# Tuning a minibinder against Rikenella thioredoxin C-2

A tryptophan sits in a surface loop of thioredoxin C-2 from Rikenella, just ahead of the cysteine motif typical of this family of redox proteins. The patch around it mixes valines and a histidine with an aspartate and several arginines. This patch was the target for a series of variants of a 90-residue minibinder.

Target sequence: MNLKELTDKELLGIVEACPERPGSWKPQGEHPVVLDFYVPWCKPCQAMVPLLEEVAGEYAGRVDFCQVNIDRERRTAVRFRVRHVPALIFISGGGVCRLETGAMTKAALREAVETMIRN

Starting binder: QRAVDFDFAYEEDPDGIVRFMIYVRRNPEEVYEFVRNYARENGIKALKLELKPRKKPADPDGAKGKIILEIKKEDLEEMDEALEEFKRAA

In silico complex, binder last:
Amino acid sequence: MNLKELTDKELLGIVEACPERPGSWKPQGEHPVVLDFYVPWCKPCQAMVPLLEEVAGEYAGRVDFCQVNIDRERRTAVRFRVRHVPALIFISGGGVCRLETGAMTKAALREAVETMIRN
Amino acid sequence: QRAVDFDFAYEEDPDGIVRFMIYVRRNPEEVYEFVRNYARENGIKALKLELKPRKKPADPDGAKGKIILEIKKEDLEEMDEALEEFKRAA
């Protein structure tokens, strides 16, 4: 399984506030982070899982992919201002955050990851 | 101290129905009444509108109630803006 389920308690072990960019986040570790925001009953969210698993496998060891259940992890959802699911937040090593809402194609997902890596 | 305290999210269904999930920390009944009255007064058809208590108060800072509102996609932006304005004014 290439996708790690995150809780509110685990969030700050994965990312931290970015001092250079107020209001932004950067990874705690050395890899960029992708956060997949979902609710369990959301069909478009469910459809994203196989795509995310495949791309996460392609970037294993280079990018960390995590999932956040926004119905349960309310503090995380509020902190990232996530209102529309499915949503992905791409957190670059440089502390640039990009929000994508709605379902994505696999090609679009790969391009978003490559853009995140360059930042 | 704010009179209401809530946040919200929504998902889009392929059938053109948007489901708002409104997580209320303070005064869930007041937020419910706002949603019901706003929808009625502005011609937004509430296909579903429910207020449910959260099953267990495991988180003392967590929501005390959850409101589920289903509306047509064409009404999404108006309802989103209404909730933001209500939240900001509270």

All structures and binding effects described here were computed, and none was measured.

In the starting model, the binder's first strand ran alongside a target loop, with binder Tyr10 making backbone hydrogen bonds to target Arg83 and Val85. Binder Met21 lay against the target's Val39 and its tryptophan, Trp41, while binder Tyr23, Arg54 and Lys66 converged on target Asp71. In each round, a script changed the current lead, meaning the best design so far, and the variant was compared with that lead.

## Round 1: F8W

The F8W variant was predicted to be a far stronger binder than the starting design. On the first strand, Phe8 had rested against target Arg83. Tryptophan kept that contact and added a backbone hydrogen bond to it, while the arginine traded a salt bridge with binder Asp80 for one with binder Asp7. The broader indole ring plausibly made a better platform for the long arginine side chain. This variant became the current lead.

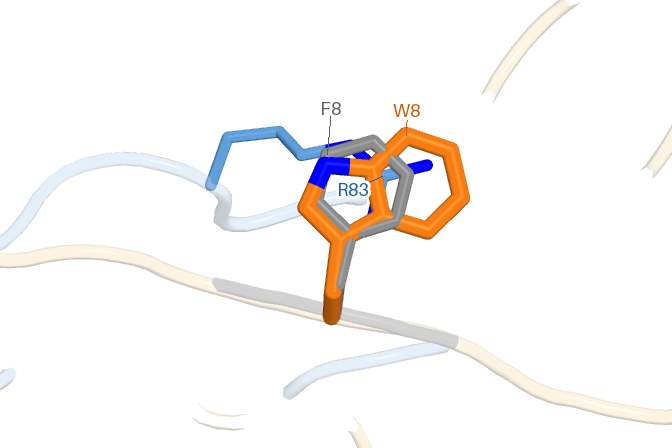
F8W beside target Arg83, with the old side chain in gray, the new one in orange and the target in blue. Each close-up shows one of several predicted models, with close polar atoms joined by dashes; the discussion ignores those that don't recur across predictions.

## Round 2: W8Y, D59E and P60I

Together, W8Y, D59E and P60I appeared to impair predicted binding severely. Binder Trp8 had engaged target Arg83. In a binder loop, Asp59 had touched target Arg75 while lying near the like-charged target Asp8, and Pro60 had no lasting contact. The variant could not be placed reliably on the target, so no single change could be blamed, and all were dropped.

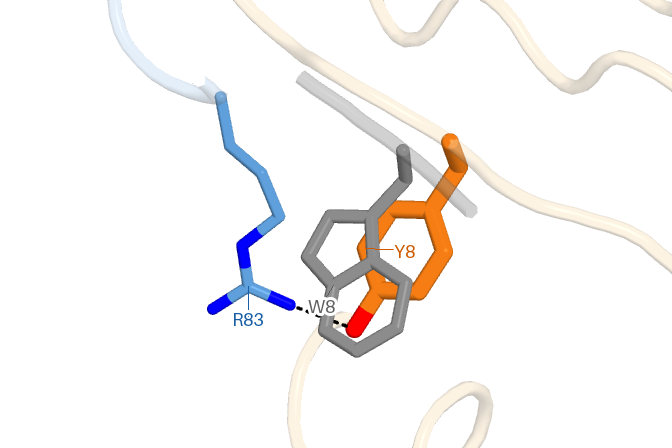
W8Y next to target Arg83.

## Round 3: G65H

Once G65H was in the sequence, computed affinity was lower. Neither residue at this fourth-strand position held a contact with the target, so the effect was presumably indirect. Binder Lys66 lost its salt bridge to target Asp71, and binder Glu11 went from hydrogen bonding with target Trp41 to simply leaning on it. Binder Ala58 gained a contact with target Arg72, evidently too little to compensate. The lead stood.

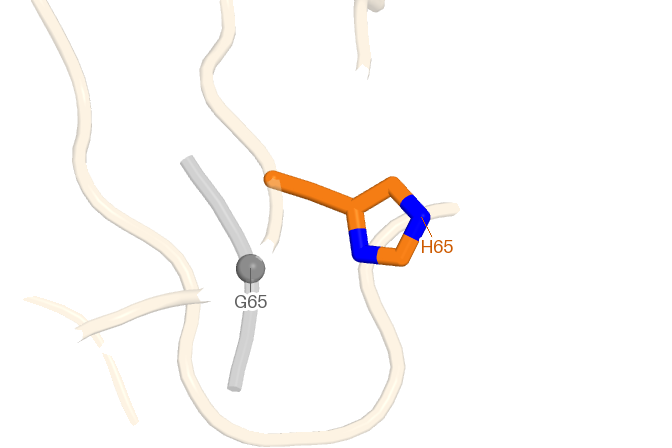
G65H, with no target residue near enough to draw.

## Round 4: E12I

Modelled against the target, E12I gave a gain in affinity. On the first strand, Glu12 had only grazed target Pro44, His84 and Val85, whereas isoleucine settled against His84. A branched, nonpolar side chain probably suited this largely uncharged corner better than a carboxylate did. The gain came despite the loss of binder Glu11's hydrogen bond to target Trp41, and Ile12 joined Trp8 in the current lead.

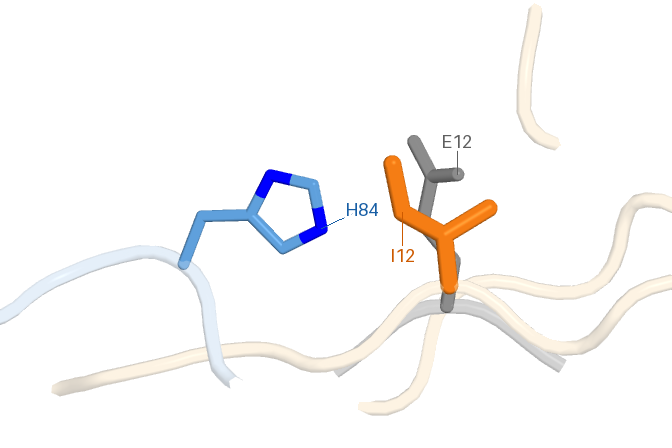
E12I beside target His84.

## Round 5: A63P

The A63P variant was predicted to bind much less tightly than the current lead. Ala63 sat in a binder loop with no regular target partner, and the variant had no dependable bound structure. Proline restricts the backbone and may have disturbed this version of the loop, but the contacts offered no explanation. The lead was unchanged.

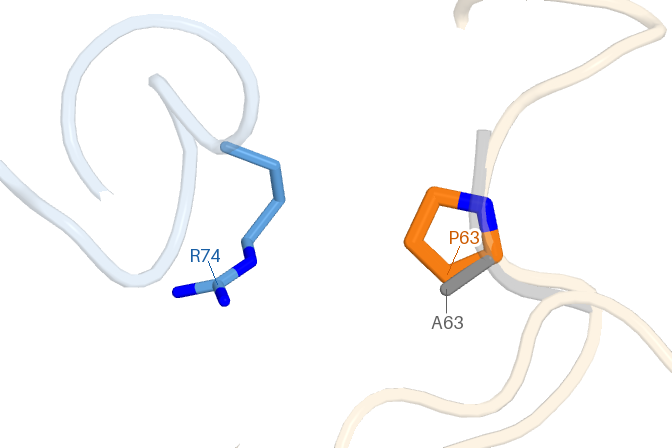
A63P near target Arg74, with the variant overlaid on the earlier design's pose.

## Round 6: K55P, A63P and K73R

With K55P, A63P and K73R, the modelled interaction was badly undermined. Binder Lys55 and Ala63 lay in a loop and Lys73 in the second helix, none in sustained contact with the target. The variant's placement was uncertain, leaving the cause open, and it was set aside.

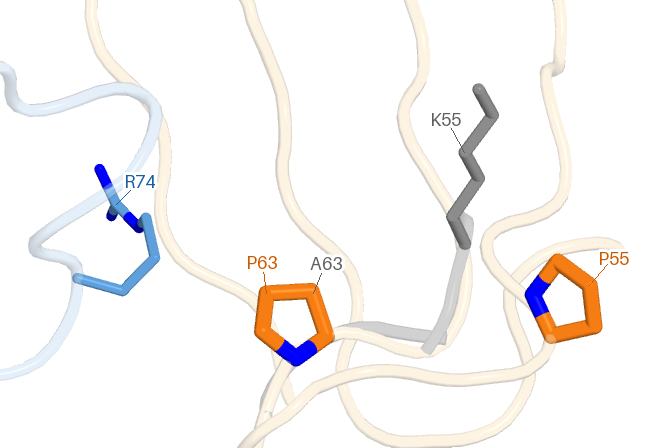
A63P and K55P overlaid on the earlier design's pose, with target Arg74.

## Round 7: Y10I, I12Y and K66V

The variant carrying Y10I, I12Y and K66V was a far weaker predicted binder than the current lead. Binder Tyr10 had lain against target Arg83 and His84, Ile12 had touched the same histidine, and Lys66 had paired with target Asp71. No trustworthy complex emerged. Losing either the ring at position 10 or the charge at 66 could have contributed, and none of the changes was kept.

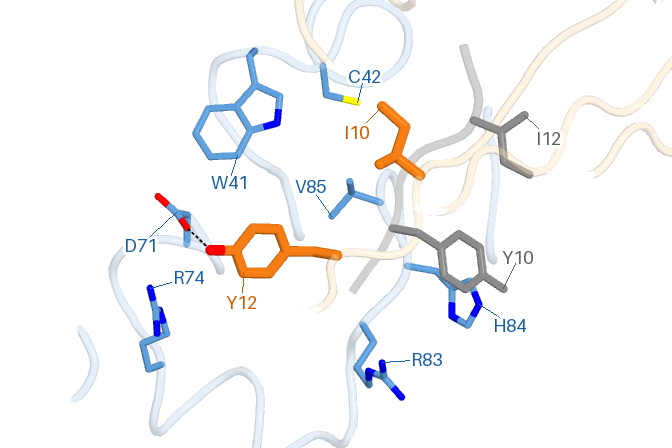
Y10I and I12Y among target residues including Trp41, Arg83, His84 and Val85.

## Round 8: A9T, Y23V and E84V

A9T, Y23V and E84V appeared to weaken computed binding sharply. Binder Ala9 had touched target Arg83, and Glu84 had formed a salt bridge to it from the second helix. On the second strand, Tyr23 had hydrogen bonded to target Asp71 and rested against target Arg74. Valine can supply neither polar interaction, but without a credible bound model the effects could not be separated. The lead stayed.

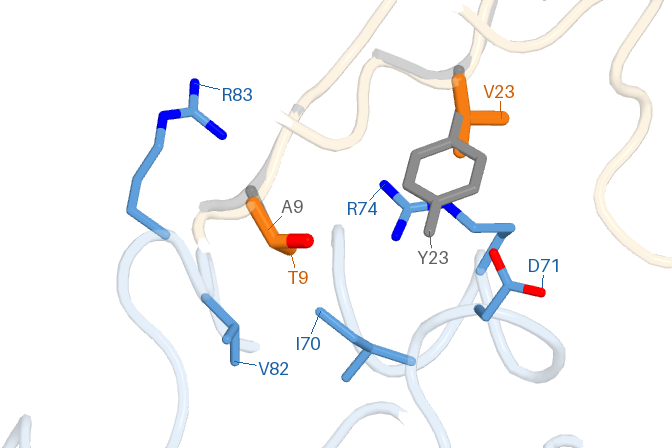
A9T and Y23V overlaid on the earlier design's pose, near target Asp71, Arg74 and Arg83.

## Round 9: Y10I, I12L and Y23H

With Y10I, I12L and Y23H in place, expected affinity was far lower. The original side chains had covered two parts of the target, with Tyr10 and Ile12 at its His84 loop and Tyr23 at its Asp71 and Arg74. Shrinking both tyrosines may have removed too much contact surface, though the complex was too uncertain to show this. The variant was discarded.

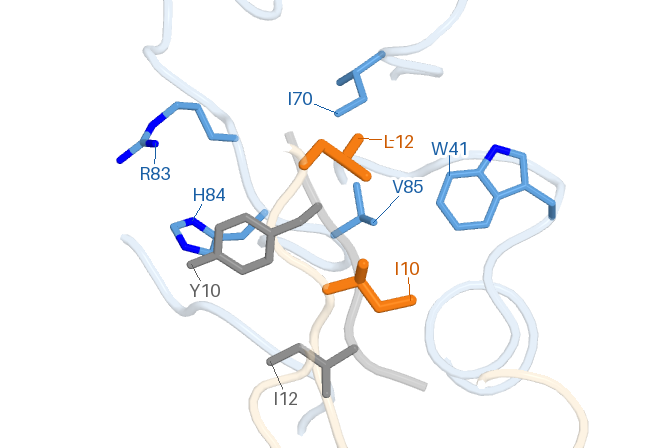
Y10I and I12L with target Trp41, Ile70, Arg83, His84 and Val85.

## Round 10: D7W, W8E and Y10W

Combining D7W, W8E and Y10W brought a large loss in predicted affinity. All three first-strand residues had engaged target Arg83, and Asp7 had also reached target Arg74 and Val78. The variant found no clear binding position. Swapping the order of acid and aromatic ring may have mismatched both, but the added bulk at position 10 was another suspect. Nothing was carried forward.

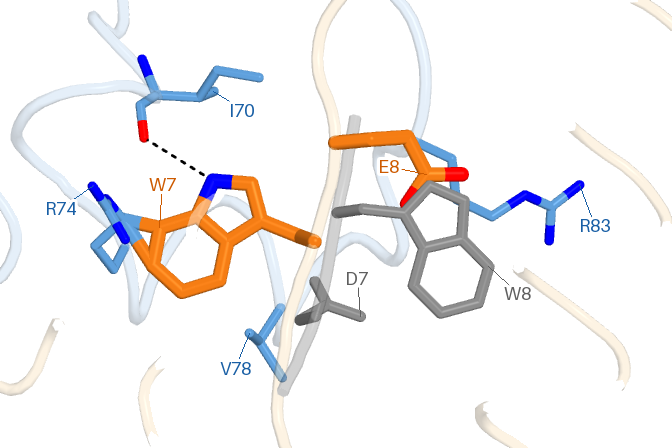
D7W and W8E with target Ile70, Arg74, Val78 and Arg83.

## Round 11: K55P, A63P and G65H

The variant with K55P, A63P and G65H was predicted to bind more tightly than the current lead. None of the replaced residues had kept up a target contact, and neither did Pro55 or His65. Pro63, however, now rested against target Arg74, and binder Asp59 picked up a contact with target Arg75.

A63P and G65H had each been harmful alone, and the two prolines had fared badly alongside K73R. Perhaps these three residues together favored a loop shape that suited the target's arginine-bearing helix. All three entered the current lead.

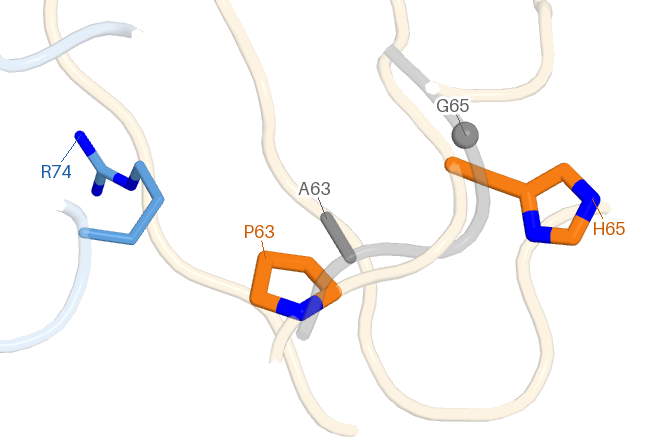
A63P and G65H with target Arg74.

## Round 12: W8F

Returning to phenylalanine through W8F greatly undermined the predicted interaction. Trp8 had offered target Arg83 both a surface and a backbone hydrogen bond, and without it this binder could not be positioned with confidence. The result mirrored round 1 and supported a preference for the larger ring, so Trp8 stayed.

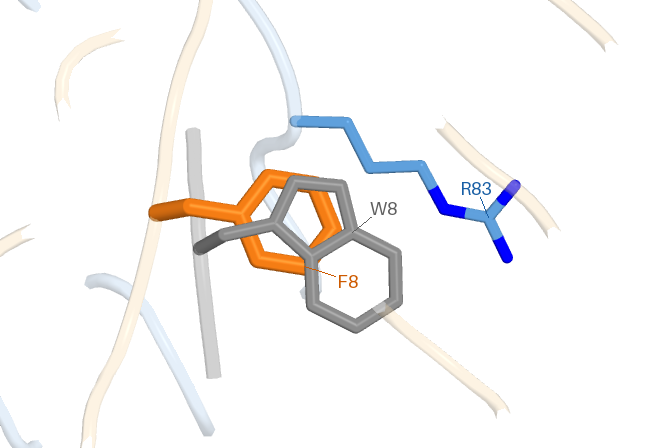
W8F beside target Arg83.

## Round 13: R19V

The R19V variant came out as a much weaker binder in the calculations. On the second strand, Arg19 had only brushed target Trp41, and the valine variant yielded no reliable complex. So faint a contact did not explain so large a drop. Arg19 was retained.

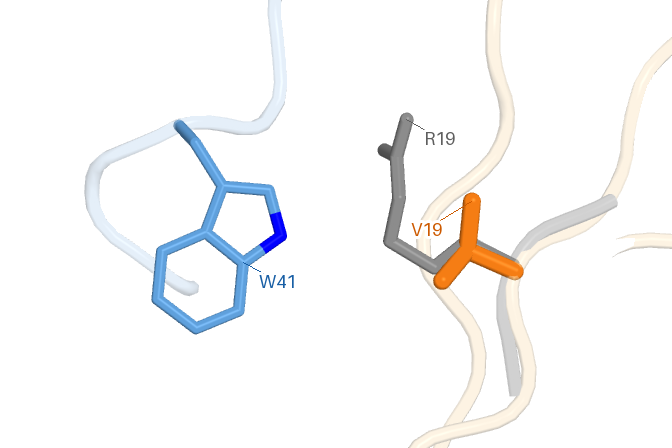
R19V overlaid on the earlier design's pose, near target Trp41.

## Round 14: Y10D

Y10D appeared to impair modelled binding heavily. Aspartate preserved the backbone hydrogen bonds to target Arg83 and Val85, stayed against target His84 and even added a hydrogen bond to it. However, the tyrosine's packing against Arg83 vanished, as did that arginine's salt bridge with binder Asp7 and its hydrogen bond with binder Trp8. Binder Met21 also let go of target Val39. The ring seemed to organize the surrounding interface in a way that backbone pairing alone could not, and the lead kept Tyr10.

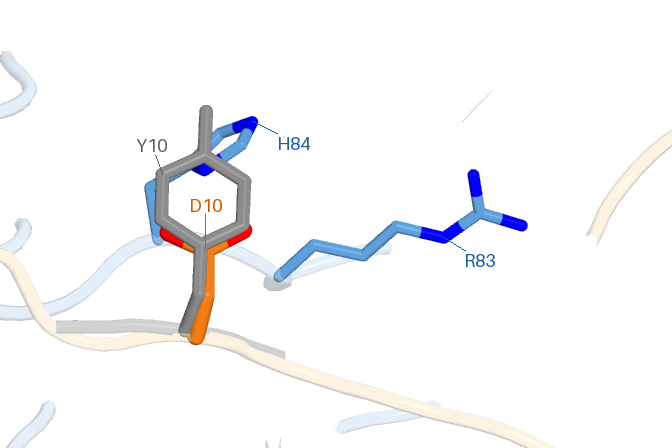
Y10D with target Arg83 and His84.

## Round 15: A9E

Once A9E was introduced, predicted affinity fell steeply. Binder Ala9 had sat against target Arg83, between the first strand's Trp8 and Tyr10. An acid near an arginine might look attractive, but no convincing bound arrangement resulted. There may have been too little room for a long, charged side chain. Alanine remained.

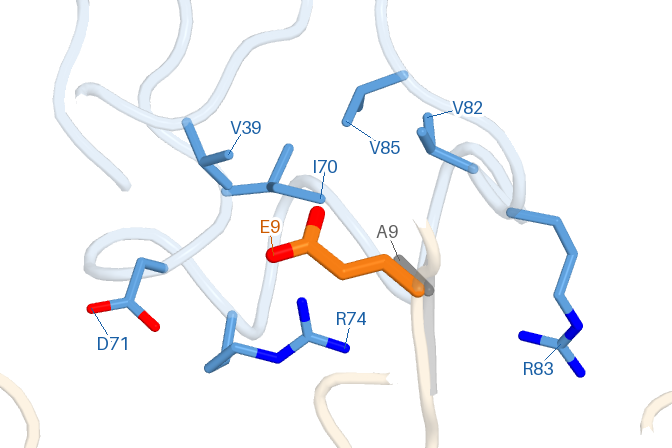
A9E overlaid on the earlier design's pose, among target residues including Ile70, Val82, Arg83 and Val85.

## Round 16: A58I

Assessed against the target, A58I showed a large loss in computed affinity. Ala58, in the binder's loop, had made only glancing contact with target Arg72, and the variant's binding position was unresolved. A bulky side chain might have strained the loop, but the contacts gave no clear reason. The change was dropped.

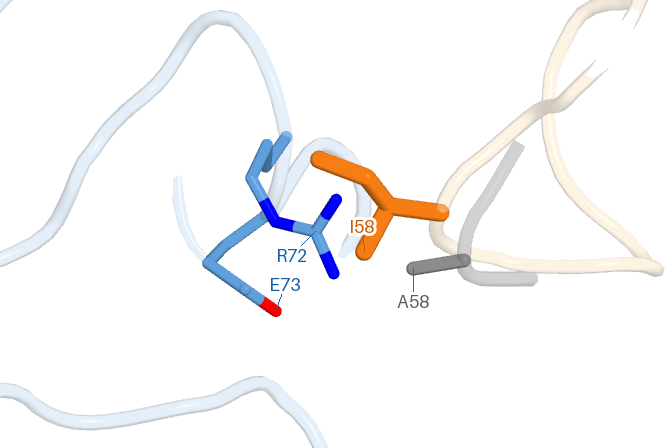
A58I overlaid on the earlier design's pose, near target Arg72 and Glu73.

## Round 17: K66I

The K66I variant was expected to bind far less tightly than the current lead. From the fourth strand, Lys66 had formed a salt bridge with target Asp71, whereas isoleucine found no stable partner. The binder shifted on the target, and its Asp59 lost contact with target Arg75. The charge pair probably helped hold this side of the binder in position, and Lys66 was kept.

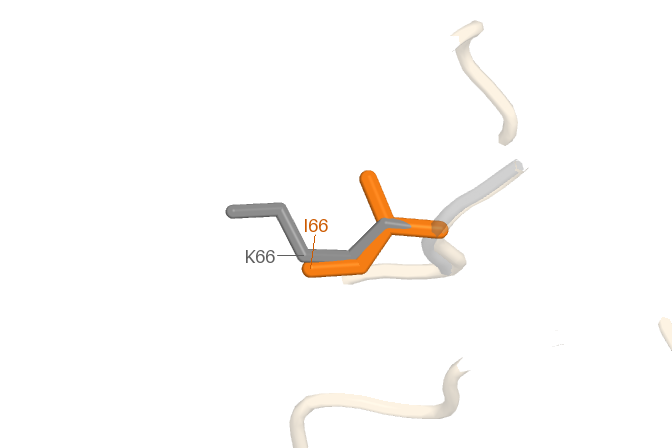
K66I with the old binder overlaid on the new pose and no target residue near enough to draw.

## Round 18: Y23W

Y23W left the predicted interaction essentially undisturbed. Like tyrosine, tryptophan at this second-strand position hydrogen bonded to target Asp71 and lay against both it and target Arg74. It also reached target Ile70, with no evident benefit. Either aromatic hydrogen bond donor seemed adequate, and the current lead kept Tyr23.

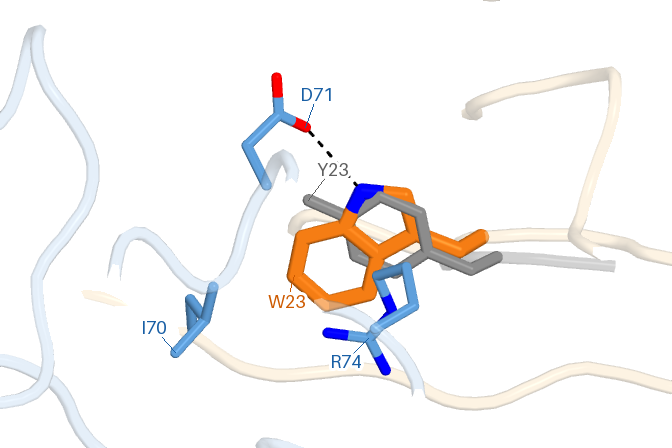
Y23W with target Ile70, Asp71 and Arg74.

## Round 19: D7Y

The D7Y variant was predicted to be a far weaker binder than the current lead. On the first strand, Asp7 had formed salt bridges with target Arg74 and Arg83 and touched target Val78. The variant had no well-defined place on the target, plausibly because a bulky, neutral ring could not replace an acid between two positive charges. Asp7 stayed.

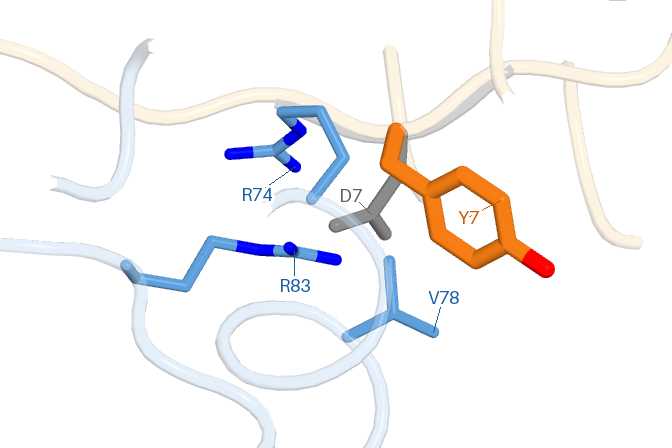
D7Y overlaid on the earlier design's pose, with target Arg74, Val78 and Arg83.

## The best design and what the target wants

The best design was the lead from round 11, carrying F8W, E12I, K55P, A63P and G65H. It was predicted to bind far better than the start, and its interface was modelled with confidence. In that model, binder Pro14 also touched target Pro44, and binder Asp59 formed a salt bridge with target Arg75.

Final binder: QRAVDFDWAYEIDPDGIVRFMIYVRRNPEEVYEFVRNYARENGIKALKLELKPRPKPADPDGPKHKIILEIKKEDLEEMDEALEEFKRAA

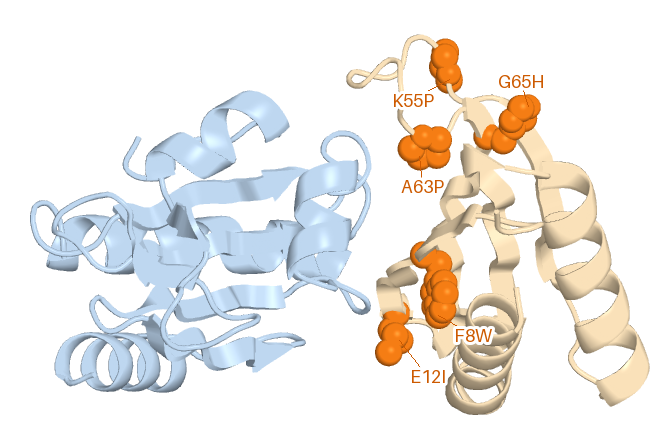
The whole final complex, with the target in pale blue, the binder in pale orange and side chains that differ from the start as orange spheres.

The predictions favored a first strand that paired with the target backbone at Arg83 and Val85 and surrounded that arginine's side chain. On the binder, this meant an acid at position 7, tryptophan at 8, a small alanine at 9 and tyrosine at 10, with a nonpolar isoleucine at 12 against target His84. At a second anchor, target Asp71, they favored a positively charged lysine at binder position 66 and an aromatic hydrogen bond donor, tyrosine or tryptophan, at 23. Near target Arg74 and Arg75, they favored the binder's Pro55, Pro63 and His65 as a set.

The predictions argued against removing the charge at binder position 7 or 66, shrinking the ring at 8, putting an acid at 9 or 10, and introducing A63P or G65H alone. They also favored leaving binder Arg19 and Ala58 in place, even though both made little contact with the target.